Interviewer: The target is the copper chaperone CopZ from Acidobacteriota: MPLKSLEIVGMSCGHCVKAVTMALQDLPGVDVKDVKVGQALIDADDHVVTTAELTAAIEEAGFTLASVRAA

The starting antibody Fv, with each chain numbered sequentially, is: VH: QVQLVQSGAEVKKPGSSVKVSCKASGGTFSVQDIHWVRQAPGQGLEWIGRIYPARGIANYNQKFKGRATITADKSTSTAYMELSSLRSEDTAVYYCARPPSGGTGGFAYWGQGTLVTVSS VL: QIQLTQSPSSLSASVGDRVTITCSASSSVDFLYWYQQKPGKAPKAWIYYGDSLVSGVPSRFSGSGSGTDYTLTISSLQPEDFATYYCQQHSRNLSTFGGGTKVEIK

Co-folded model of the target and the binder:
Amino acid sequence: MPLKSLEIVGMSCGHCVKAVTMALQDLPGVDVKDVKVGQALIDADDHVVTTAELTAAIEEAGFTLASVRAA
Amino acid sequence: QVQLVQSGAEVKKPGSSVKVSCKASGGTFSVQDIHWVRQAPGQGLEWIGRIYPARGIANYNQKFKGRATITADKSTSTAYMELSSLRSEDTAVYYCARPPSGGTGGFAYWGQGTLVTVSS
Amino acid sequence: QIQLTQSPSSLSASVGDRVTITCSASSSVDFLYWYQQKPGKAPKAWIYYGDSLVSGVPSRFSGSGSGTDYTLTISSLQPEDFATYYCQQHSRNLSTFGGGTKVEIK
């Protein structure tokens, strides 16, 4: 599965890692590998999960998705 | 502000089906999960399932697999839960619920509940 | 699926008592929540992420725990705290509720 690195801006609260983890974990087709302040590592198939869906999930969690890169 | 408004109470015979609606306002419906929870009289809370409206993908409590069908209509911002092959033990209040933006607070927004009574 | 066992299923206590309710999971949970429910009403979110109070919840409530074992504590029970409390876990699109703990006036 293609591993992706998400750069996430605005993660400054005590529970930001949990919020991002939940938002990504609940997206169908996403397998969350690791979440840190400012970064998430996921396995996701580009044919199933769009960048728009990733952006919306991160925004609904209260943060900003700055980039998505192959890892 | 997030609001969840459910359809009205129903009385059903054993063996029939019921379809409860949950209209959401506030937030972004297509990417926000809607969950379904029921509570039989005098009993605890029981999670039925959830839906991701953007792709219509639902996940279910194993207990309800094969009997529950959760769907969403993005054009009306409405989720539905259908339960088939009804039995008297399916008599319960059915709730839809949604977490707040950011996932904090768990199920912070609840519909008013829909009483479904199954009796012969 | 992850099963949650709450203990006790009910308890009787007096105003001013310290009350502790436990929630044990069959395997490690990602997210643990607590709800308060009064008769005839929908549940209210009370504690999220195991230890964080929902806005408006009195500071006499606290949550703790990790992995499989979580607690809700009321340091000094008040008349408005008589209710049923549920734990709930969320993991990978699936949720489970505990059986509830009914807190009654002695």
């Amino acid at each position: 599965m293609p591993l992706k690195s998400l750069e996430i801006v605005g993660m400054s609260c005590g529970h930001c890692v949990k919020a991002v983890t939940m938002a990504l974990q609940d997206l169908p087709g996403v397998d969350v590998k690791d979440v840190k302040v400012g970064q998430a590592l996921i396995d996701a198939d580009d044919h199933v999960v769009t960048t728009a869906e990733l952006t919306a999930a991160i925004e609904e969690a209260g943060f900003t998705l700055a980039s998505v890169r192959a890892a | 502000q997030v609001q969840l408004v459910q359809s009205g109470a129903e009385v059903k015979k054993p063996g029939s089906s019921v379809k409860v609606s949950c209209k959401a306002s506030g937030g972004t419906f297509s990417v926000q999960d809607i969950h379904w929870v029921r509570q039989a009289p005098g009993q605890g809370l029981e999670w039925i399932g959830r839906i991701y409206p953007a792709r219509g993908i639902a996940n279910y409590n194993q207990k309800f697999k094969g009997r529950a069908t959760i769907t969403a209509d993005k054009s009306t911002s409405t989720a539905y839960m259908e339960l088939s092959s009804l039995r008297s033990e399916d008599t319960a209040v059915y709730y839809c619920a949604r977490p707040p933006s950011g996932g904090t607070g768990g199920f912070a927004y609840w519909g008013q509940g829909t009483l479904v009574t199954v009796s012969s | 699926q992850i099963q949650l066992t709450q203990s006790p299923s009910s308890l009787s206590a007096s105003v001013g008592d310290r009350v502790t309710i436990t929630c044990s999971a069959s395997s490690s949970v990602d997210f643990l929540y607590w709800y308060q429910q009064k008769p005839g009403k929908a549940p209210k979110a009370w504690i999220y992420y195991g230890d964080s109070l929902v806005s408006g919840v009195p500071s006499r409530f606290s949550g703790s725990g990790s992995g499989t074992d979580y607690t809700l504590t009321i340091s000094s029970l008040q008349p408005e705290d008589f209710a049923t409390y549920y734990c709930q876990q969320h993991s990978r699109n699936l949720s489970t509720f505990g059986g509830g703990t009914k807190v009654e006036i002695k």

Designer: All structures and binding effects here are computed from modelled interfaces rather than measured.

Interviewer: What happens with heavy-chain A54G and light-chain F31L?

Designer: A54 only grazes target E53, while F31 rests against target K18, T21 and M22 on a helix. The pair gives a large predicted loss, with no reliable binding pose. Leucine may cover that helix less well, or glycine may loosen CDR-H2, but the effects cannot be separated.

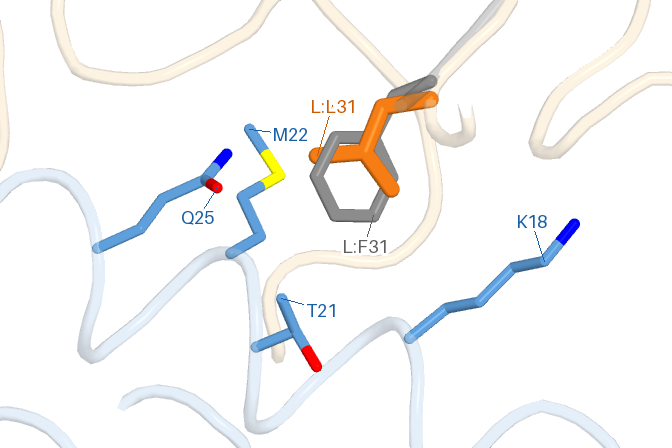
Light-chain F31L beside target K18, T21, M22 and Q25, with the old side chain gray, the new one orange and target residues blue. The close-ups each come from a single predicted structure, whose polar contacts are dashed; the text follows the consensus of the predictions, so the two can differ.

Interviewer: What about heavy-chain R55N alone?

Designer: R55, in CDR-H2, forms a salt bridge with target E53 and lies against target P28 and V48, hydrogen-bonding to their backbones. The mutation is predicted to be strongly deleterious. No dependable pose emerges, but asparagine presumably lacks the reach and charge to link those sites.

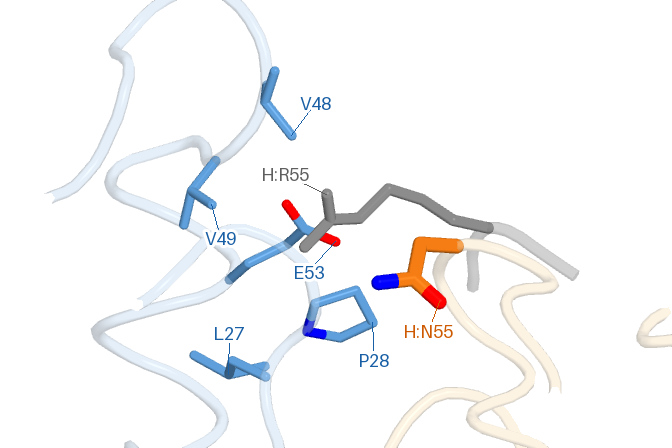
Heavy-chain R55N, overlaid on the earlier design's pose, near target P28, V48 and E53.

Interviewer: And heavy-chain P99Y with G103L?

Designer: Both sit in CDR-H3, where P99 has no consistent target contact and G103 just brushes target M22. This is a predicted gain, and the mutant becomes the best design so far. Y99 and L103 both meet target M22, and L103 also reaches target A23 and E60. Heavy-chain R98 gains a salt bridge to E60, though heavy-chain R55 loses its bond to target V48. Burying the nonpolar patch around M22 probably helps, with neither mutation separately creditable.

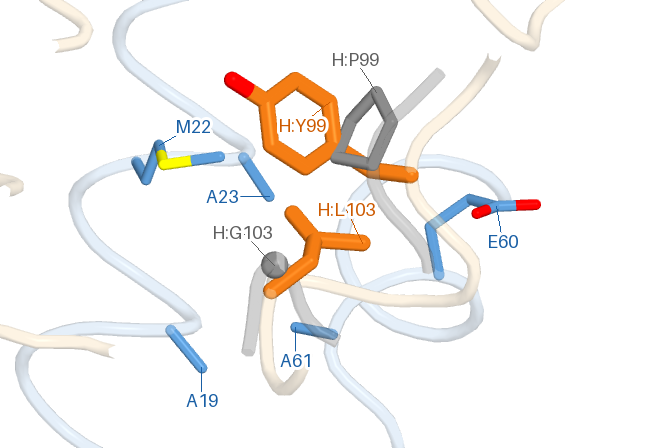
Heavy-chain P99Y and G103L with target A19, M22, A23, E60 and A61.

Interviewer: On that background, how do heavy-chain I57F and light-chain Y49L fare?

Designer: I57 touches target P28, and Y49 lies against target H15 and K18. The combination is computed to be unfavorable and is dropped. Both replacements keep those partners, but heavy-chain R55 shifts from target P28 to V48, and heavy-chain R98 loses its salt bridge. Phenylalanine may crowd CDR-H2, or leucine may be a poor substitute for the flat ring.

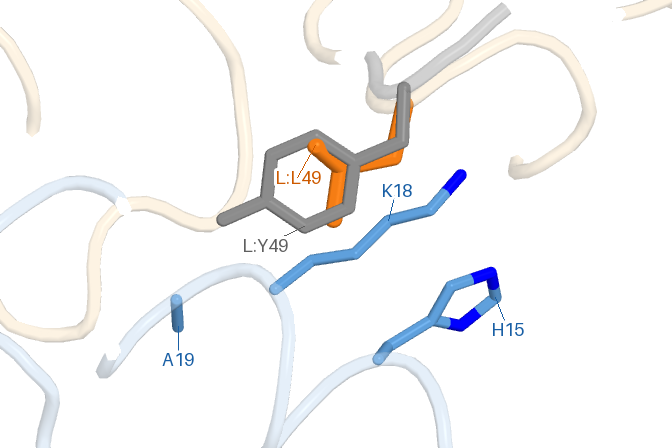
Light-chain Y49L beside target H15, K18 and A19.

Interviewer: What does heavy-chain Q32R do?

Designer: Q32, in CDR-H1, touches and hydrogen-bonds to target E60. Arginine is predicted to be beneficial and is carried forward. It forms a salt bridge with E60, while heavy-chain R98 loses its own and heavy-chain R50 loses a bond to the backbone of target D26. A long, positive side chain plausibly suits this acidic helix.

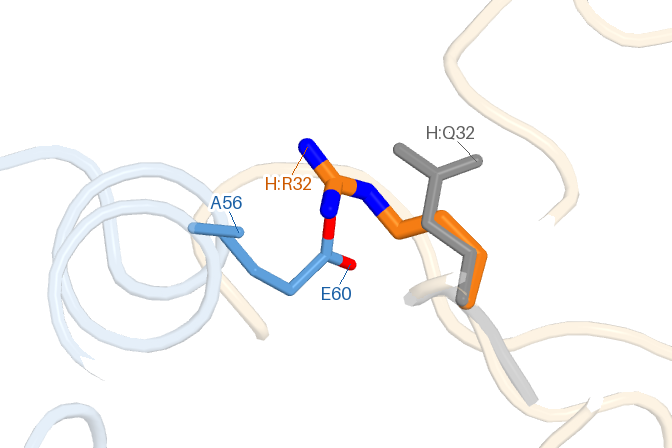
Heavy-chain Q32R near target A56 and E60.

Interviewer: How about heavy-chain V31T with light-chain N93G?

Designer: V31 contacts target A56, and N93 leans on target D26 while bonding to it through its own backbone. The pair is computed to be favorable, so both join the best design so far. T31 still meets A56, G93 keeps just the backbone bond, and heavy-chain R50 regains its bond to D26. Glycine may ease the fit there, although threonine could also contribute.

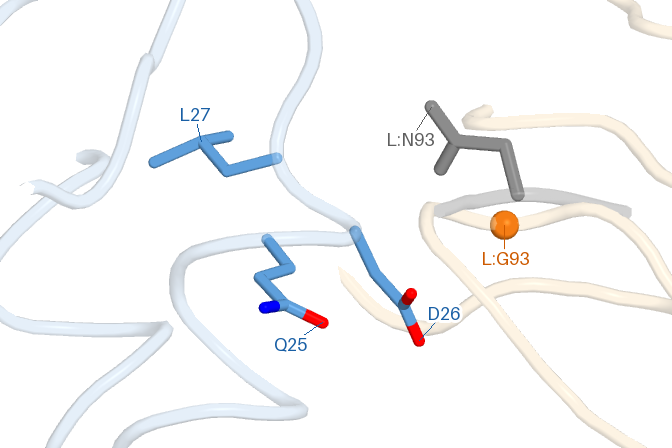
Light-chain N93G with target Q25, D26 and L27.

Interviewer: And light-chain D30S?

Designer: D30, in CDR-L1, now only skims target K18 and Q25. The change is predicted to be neutral, so aspartate stays. The backbone of S30 bonds to K18, apparently adding little at this edge of the interface.

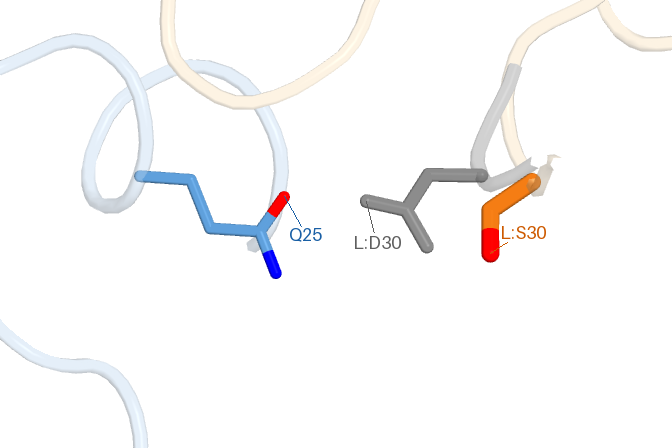
Light-chain D30S beside target Q25.

Interviewer: What comes of heavy-chain R55Y with light-chain S52H?

Designer: R55 holds target P28 and E53, and S52 hydrogen-bonds to target H15. The result is a predicted loss. H52 touches H15 without that bond. Y55 contacts target L27 and E53 but forfeits the salt bridge and the bond to P28, while heavy-chain Y52 loses its hold on both P28 and E53. Disruption of this CDR-H2 network is a likely cause, consistent with R55N.

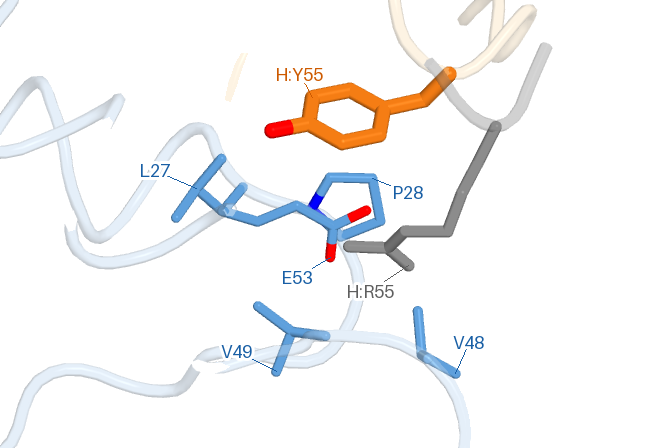
Heavy-chain R55Y among target L27, P28, V48 and E53.

Interviewer: What about heavy-chain R32W and L103V?

Designer: R32 now rests on target E60 without a steady salt bridge, and L103 nestles among target A19, M22, A23, E60 and A61. Together the mutations are predicted to be deleterious. W32 hardly reaches E60. V103 trades leucine's contacts for a backbone bond with A61 and contact with target F63, suggesting that valine is too short to span the two helices.

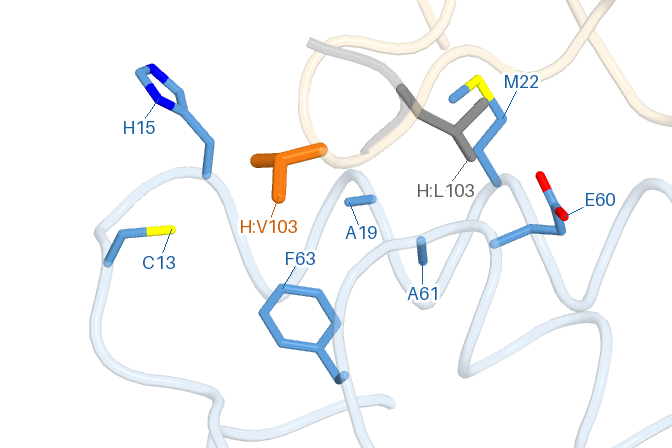
Heavy-chain L103V with target A19, M22, E60, A61 and F63.

Interviewer: And light-chain D51P with R92Y?

Designer: D51 makes marginal contact with target H15, and R92 lies along target Q25. Predicted binding is essentially unchanged, and neither is kept. P51 has no stable contact, while Y92 retains Q25 and adds hydrogen bonds to target D31 and the backbone of target V32. The contacts do not explain why no gain follows.

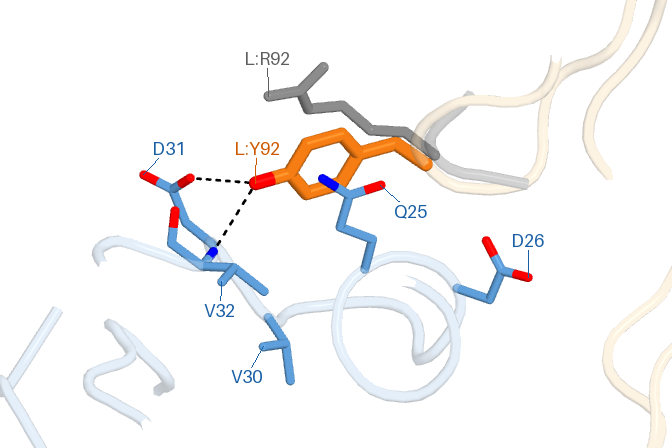
Light-chain R92Y near target Q25, D31 and V32.

Interviewer: How do heavy-chain G102N and light-chain G93R compare with the best design so far?

Designer: Both glycines bond through their backbones, G102 to the backbone of target E60 and G93 to target D26. Replacing them is computed to be unfavorable. Both bonds disappear, although R93 touches D26 and bonds to the backbones of target Q25 and L27. The added side chains may push the loops out of their close fit.

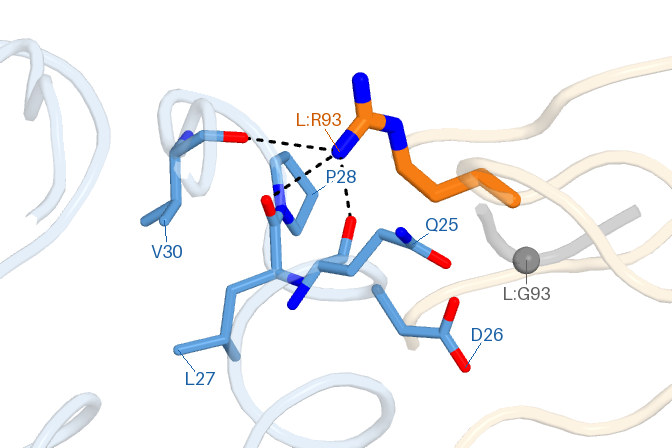
Light-chain G93R beside target Q25, D26 and L27.

Interviewer: What happens with heavy-chain Y99I and light-chain Y49N?

Designer: Y99 covers target M22, and Y49 covers target H15 and K18. The predicted loss is large. I99 makes no lasting contact, and N49 keeps only K18. Heavy-chain L103 also loses target A19, and light-chain S52 loses its bond to H15. The rings probably supply surface and support their neighbors, though their individual shares are unknown.

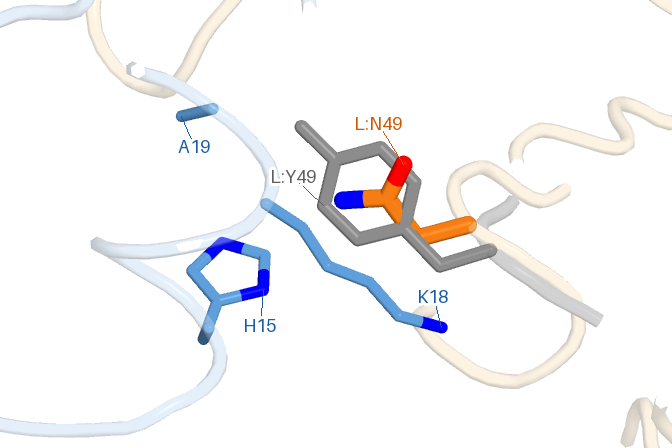
Light-chain Y49N with target H15, K18 and A19.

Interviewer: And heavy-chain D33F with light-chain G93Y?

Designer: D33 sits near target D26, another negative charge, and the backbone of G93 bonds to that same residue. This mutant is predicted to be neutral and is set aside. F33 rests on D26 and heavy-chain R50 switches to a salt bridge with it, but Y93 loses steady contact. Relief of repulsion may offset the lost backbone bond.

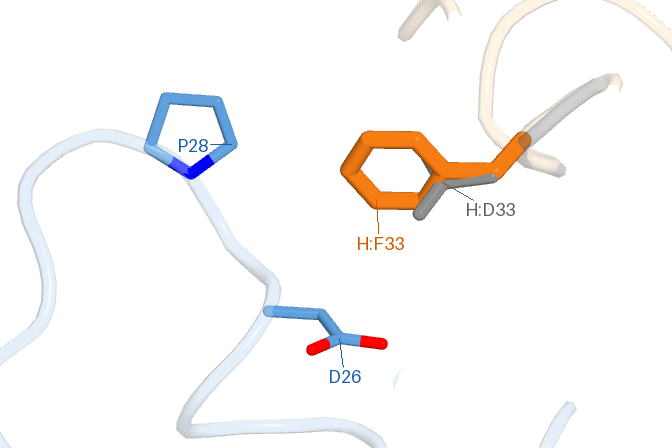
Heavy-chain D33F near target D26 and P28.

Interviewer: What of heavy-chain R32S with D33N?

Designer: R32 contacts target E60, while D33 faces the like charge of target D26. There is no clear predicted change, so both stay. S32 and N33 scarcely touch those partners, and light-chain R92 loses target Q25. Removing the repulsion might compensate for losing arginine's contact, but neither effect is isolated.

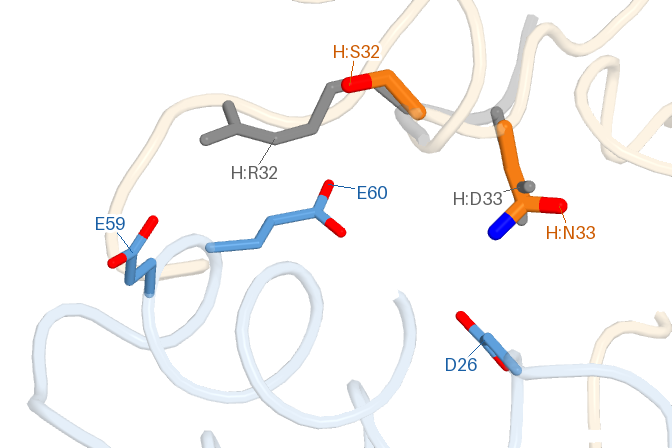
Heavy-chain R32S and D33N with target D26, E59 and E60.

Interviewer: How does light-chain S52T fare?

Designer: S52, in CDR-L2, hydrogen-bonds to target H15. Threonine is computed to be about equivalent and is not adopted. It keeps the bond and adds some packing against H15, suggesting that either small hydroxyl side chain serves.

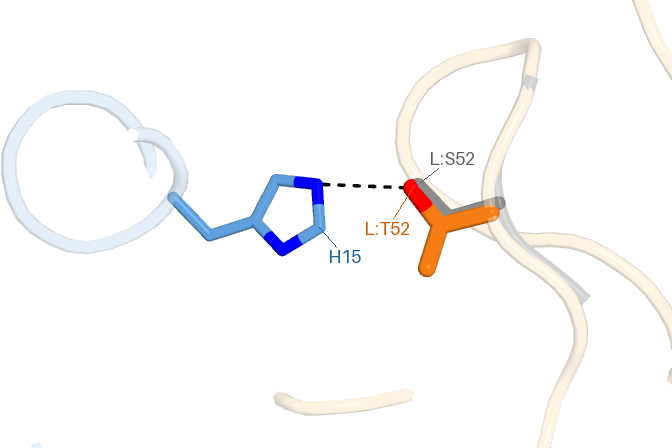
Light-chain S52T beside target H15.

Interviewer: And heavy-chain L103W?

Designer: L103 spans target A19, M22 and A23 on one helix and target E60 and A61 on the other. Tryptophan is predicted to be deleterious. It keeps most of those contacts but exchanges E60 for target D26. The rigid, bulky ring probably fits between the helices less well than leucine.

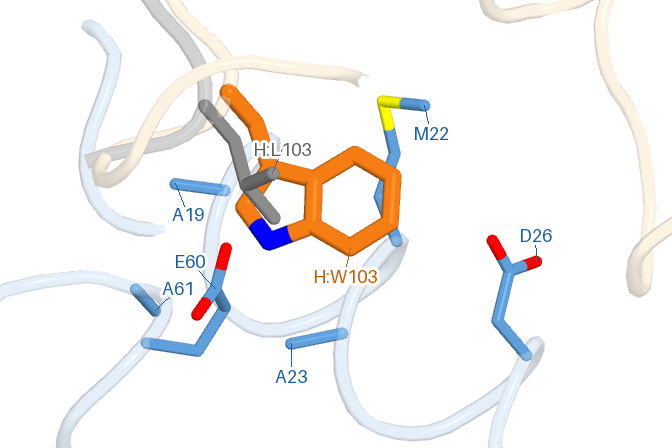
Heavy-chain L103W among target A19, M22, A23, D26, E60 and A61.

Interviewer: What about heavy-chain S101R with light-chain F31I?

Designer: S101 lightly brushes target E60, and F31 covers target K18, T21 and M22. The pair is predicted to be neutral and is not retained. R101 bonds to the backbone of target E59, I31 loses T21, and light-chain D30 gains a salt bridge and a backbone bond to K18. New polar contacts may balance the reduced packing.

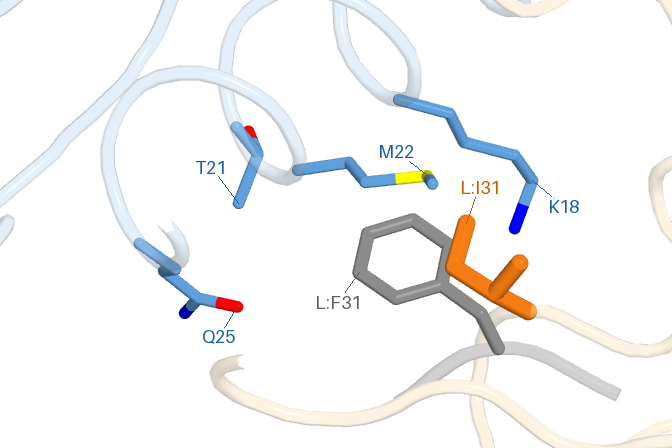
Light-chain F31I beside target K18, T21, M22 and Q25.

Interviewer: Which design ranks highest overall?

Designer: The one carrying heavy-chain V31T, Q32R, P99Y and G103L with light-chain N93G. It shows a large predicted gain over the start and has a confidently modelled interface.

Its sequence is: VH: QVQLVQSGAEVKKPGSSVKVSCKASGGTFSTRDIHWVRQAPGQGLEWIGRIYPARGIANYNQKFKGRATITADKSTSTAYMELSSLRSEDTAVYYCARYPSGLTGGFAYWGQGTLVTVSS VL: QIQLTQSPSSLSASVGDRVTITCSASSSVDFLYWYQQKPGKAPKAWIYYGDSLVSGVPSRFSGSGSGTDYTLTISSLQPEDFATYYCQQHSRGLSTFGGGTKVEIK

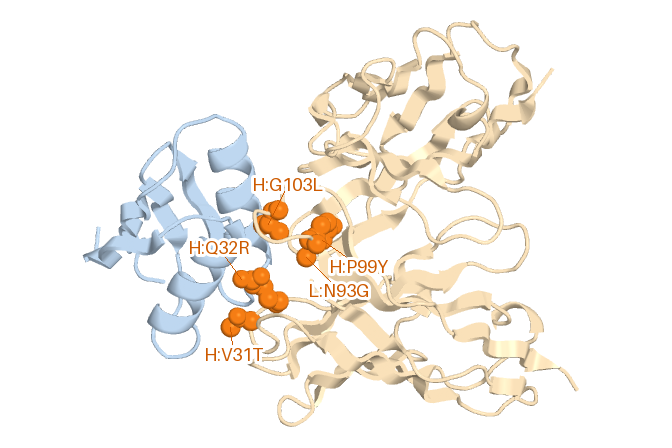
The whole final complex, with the target pale blue, the binder pale orange and side chains that differ from the start as orange spheres.

Interviewer: So what does this target want from a binder?

Designer: The predictions favor well-fitted nonpolar cover around target M22: leucine at heavy-chain 103, tyrosine at heavy-chain 99 and phenylalanine at light-chain 31, where isoleucine is tolerated in one pairing. At target H15, they favor light-chain Y49 alongside serine or threonine at light-chain 52.

For the acidic helix, they favor arginine at heavy-chain 55, linking target E53 and P28 together with heavy-chain Y52, and less strictly arginine at heavy-chain 32, facing target E60. Glycines at heavy-chain 102 and light-chain 93 appear to let the backbone approach target E60 and D26.

They argue against replacing heavy-chain R55 or enlarging heavy-chain L103 to tryptophan. Paired mutants also caution against shrinking that leucine, removing the tyrosine rings or replacing both glycines. Extra contacts alone often bring no predicted gain, so matching size and charge while preserving neighboring bonds seems to matter more.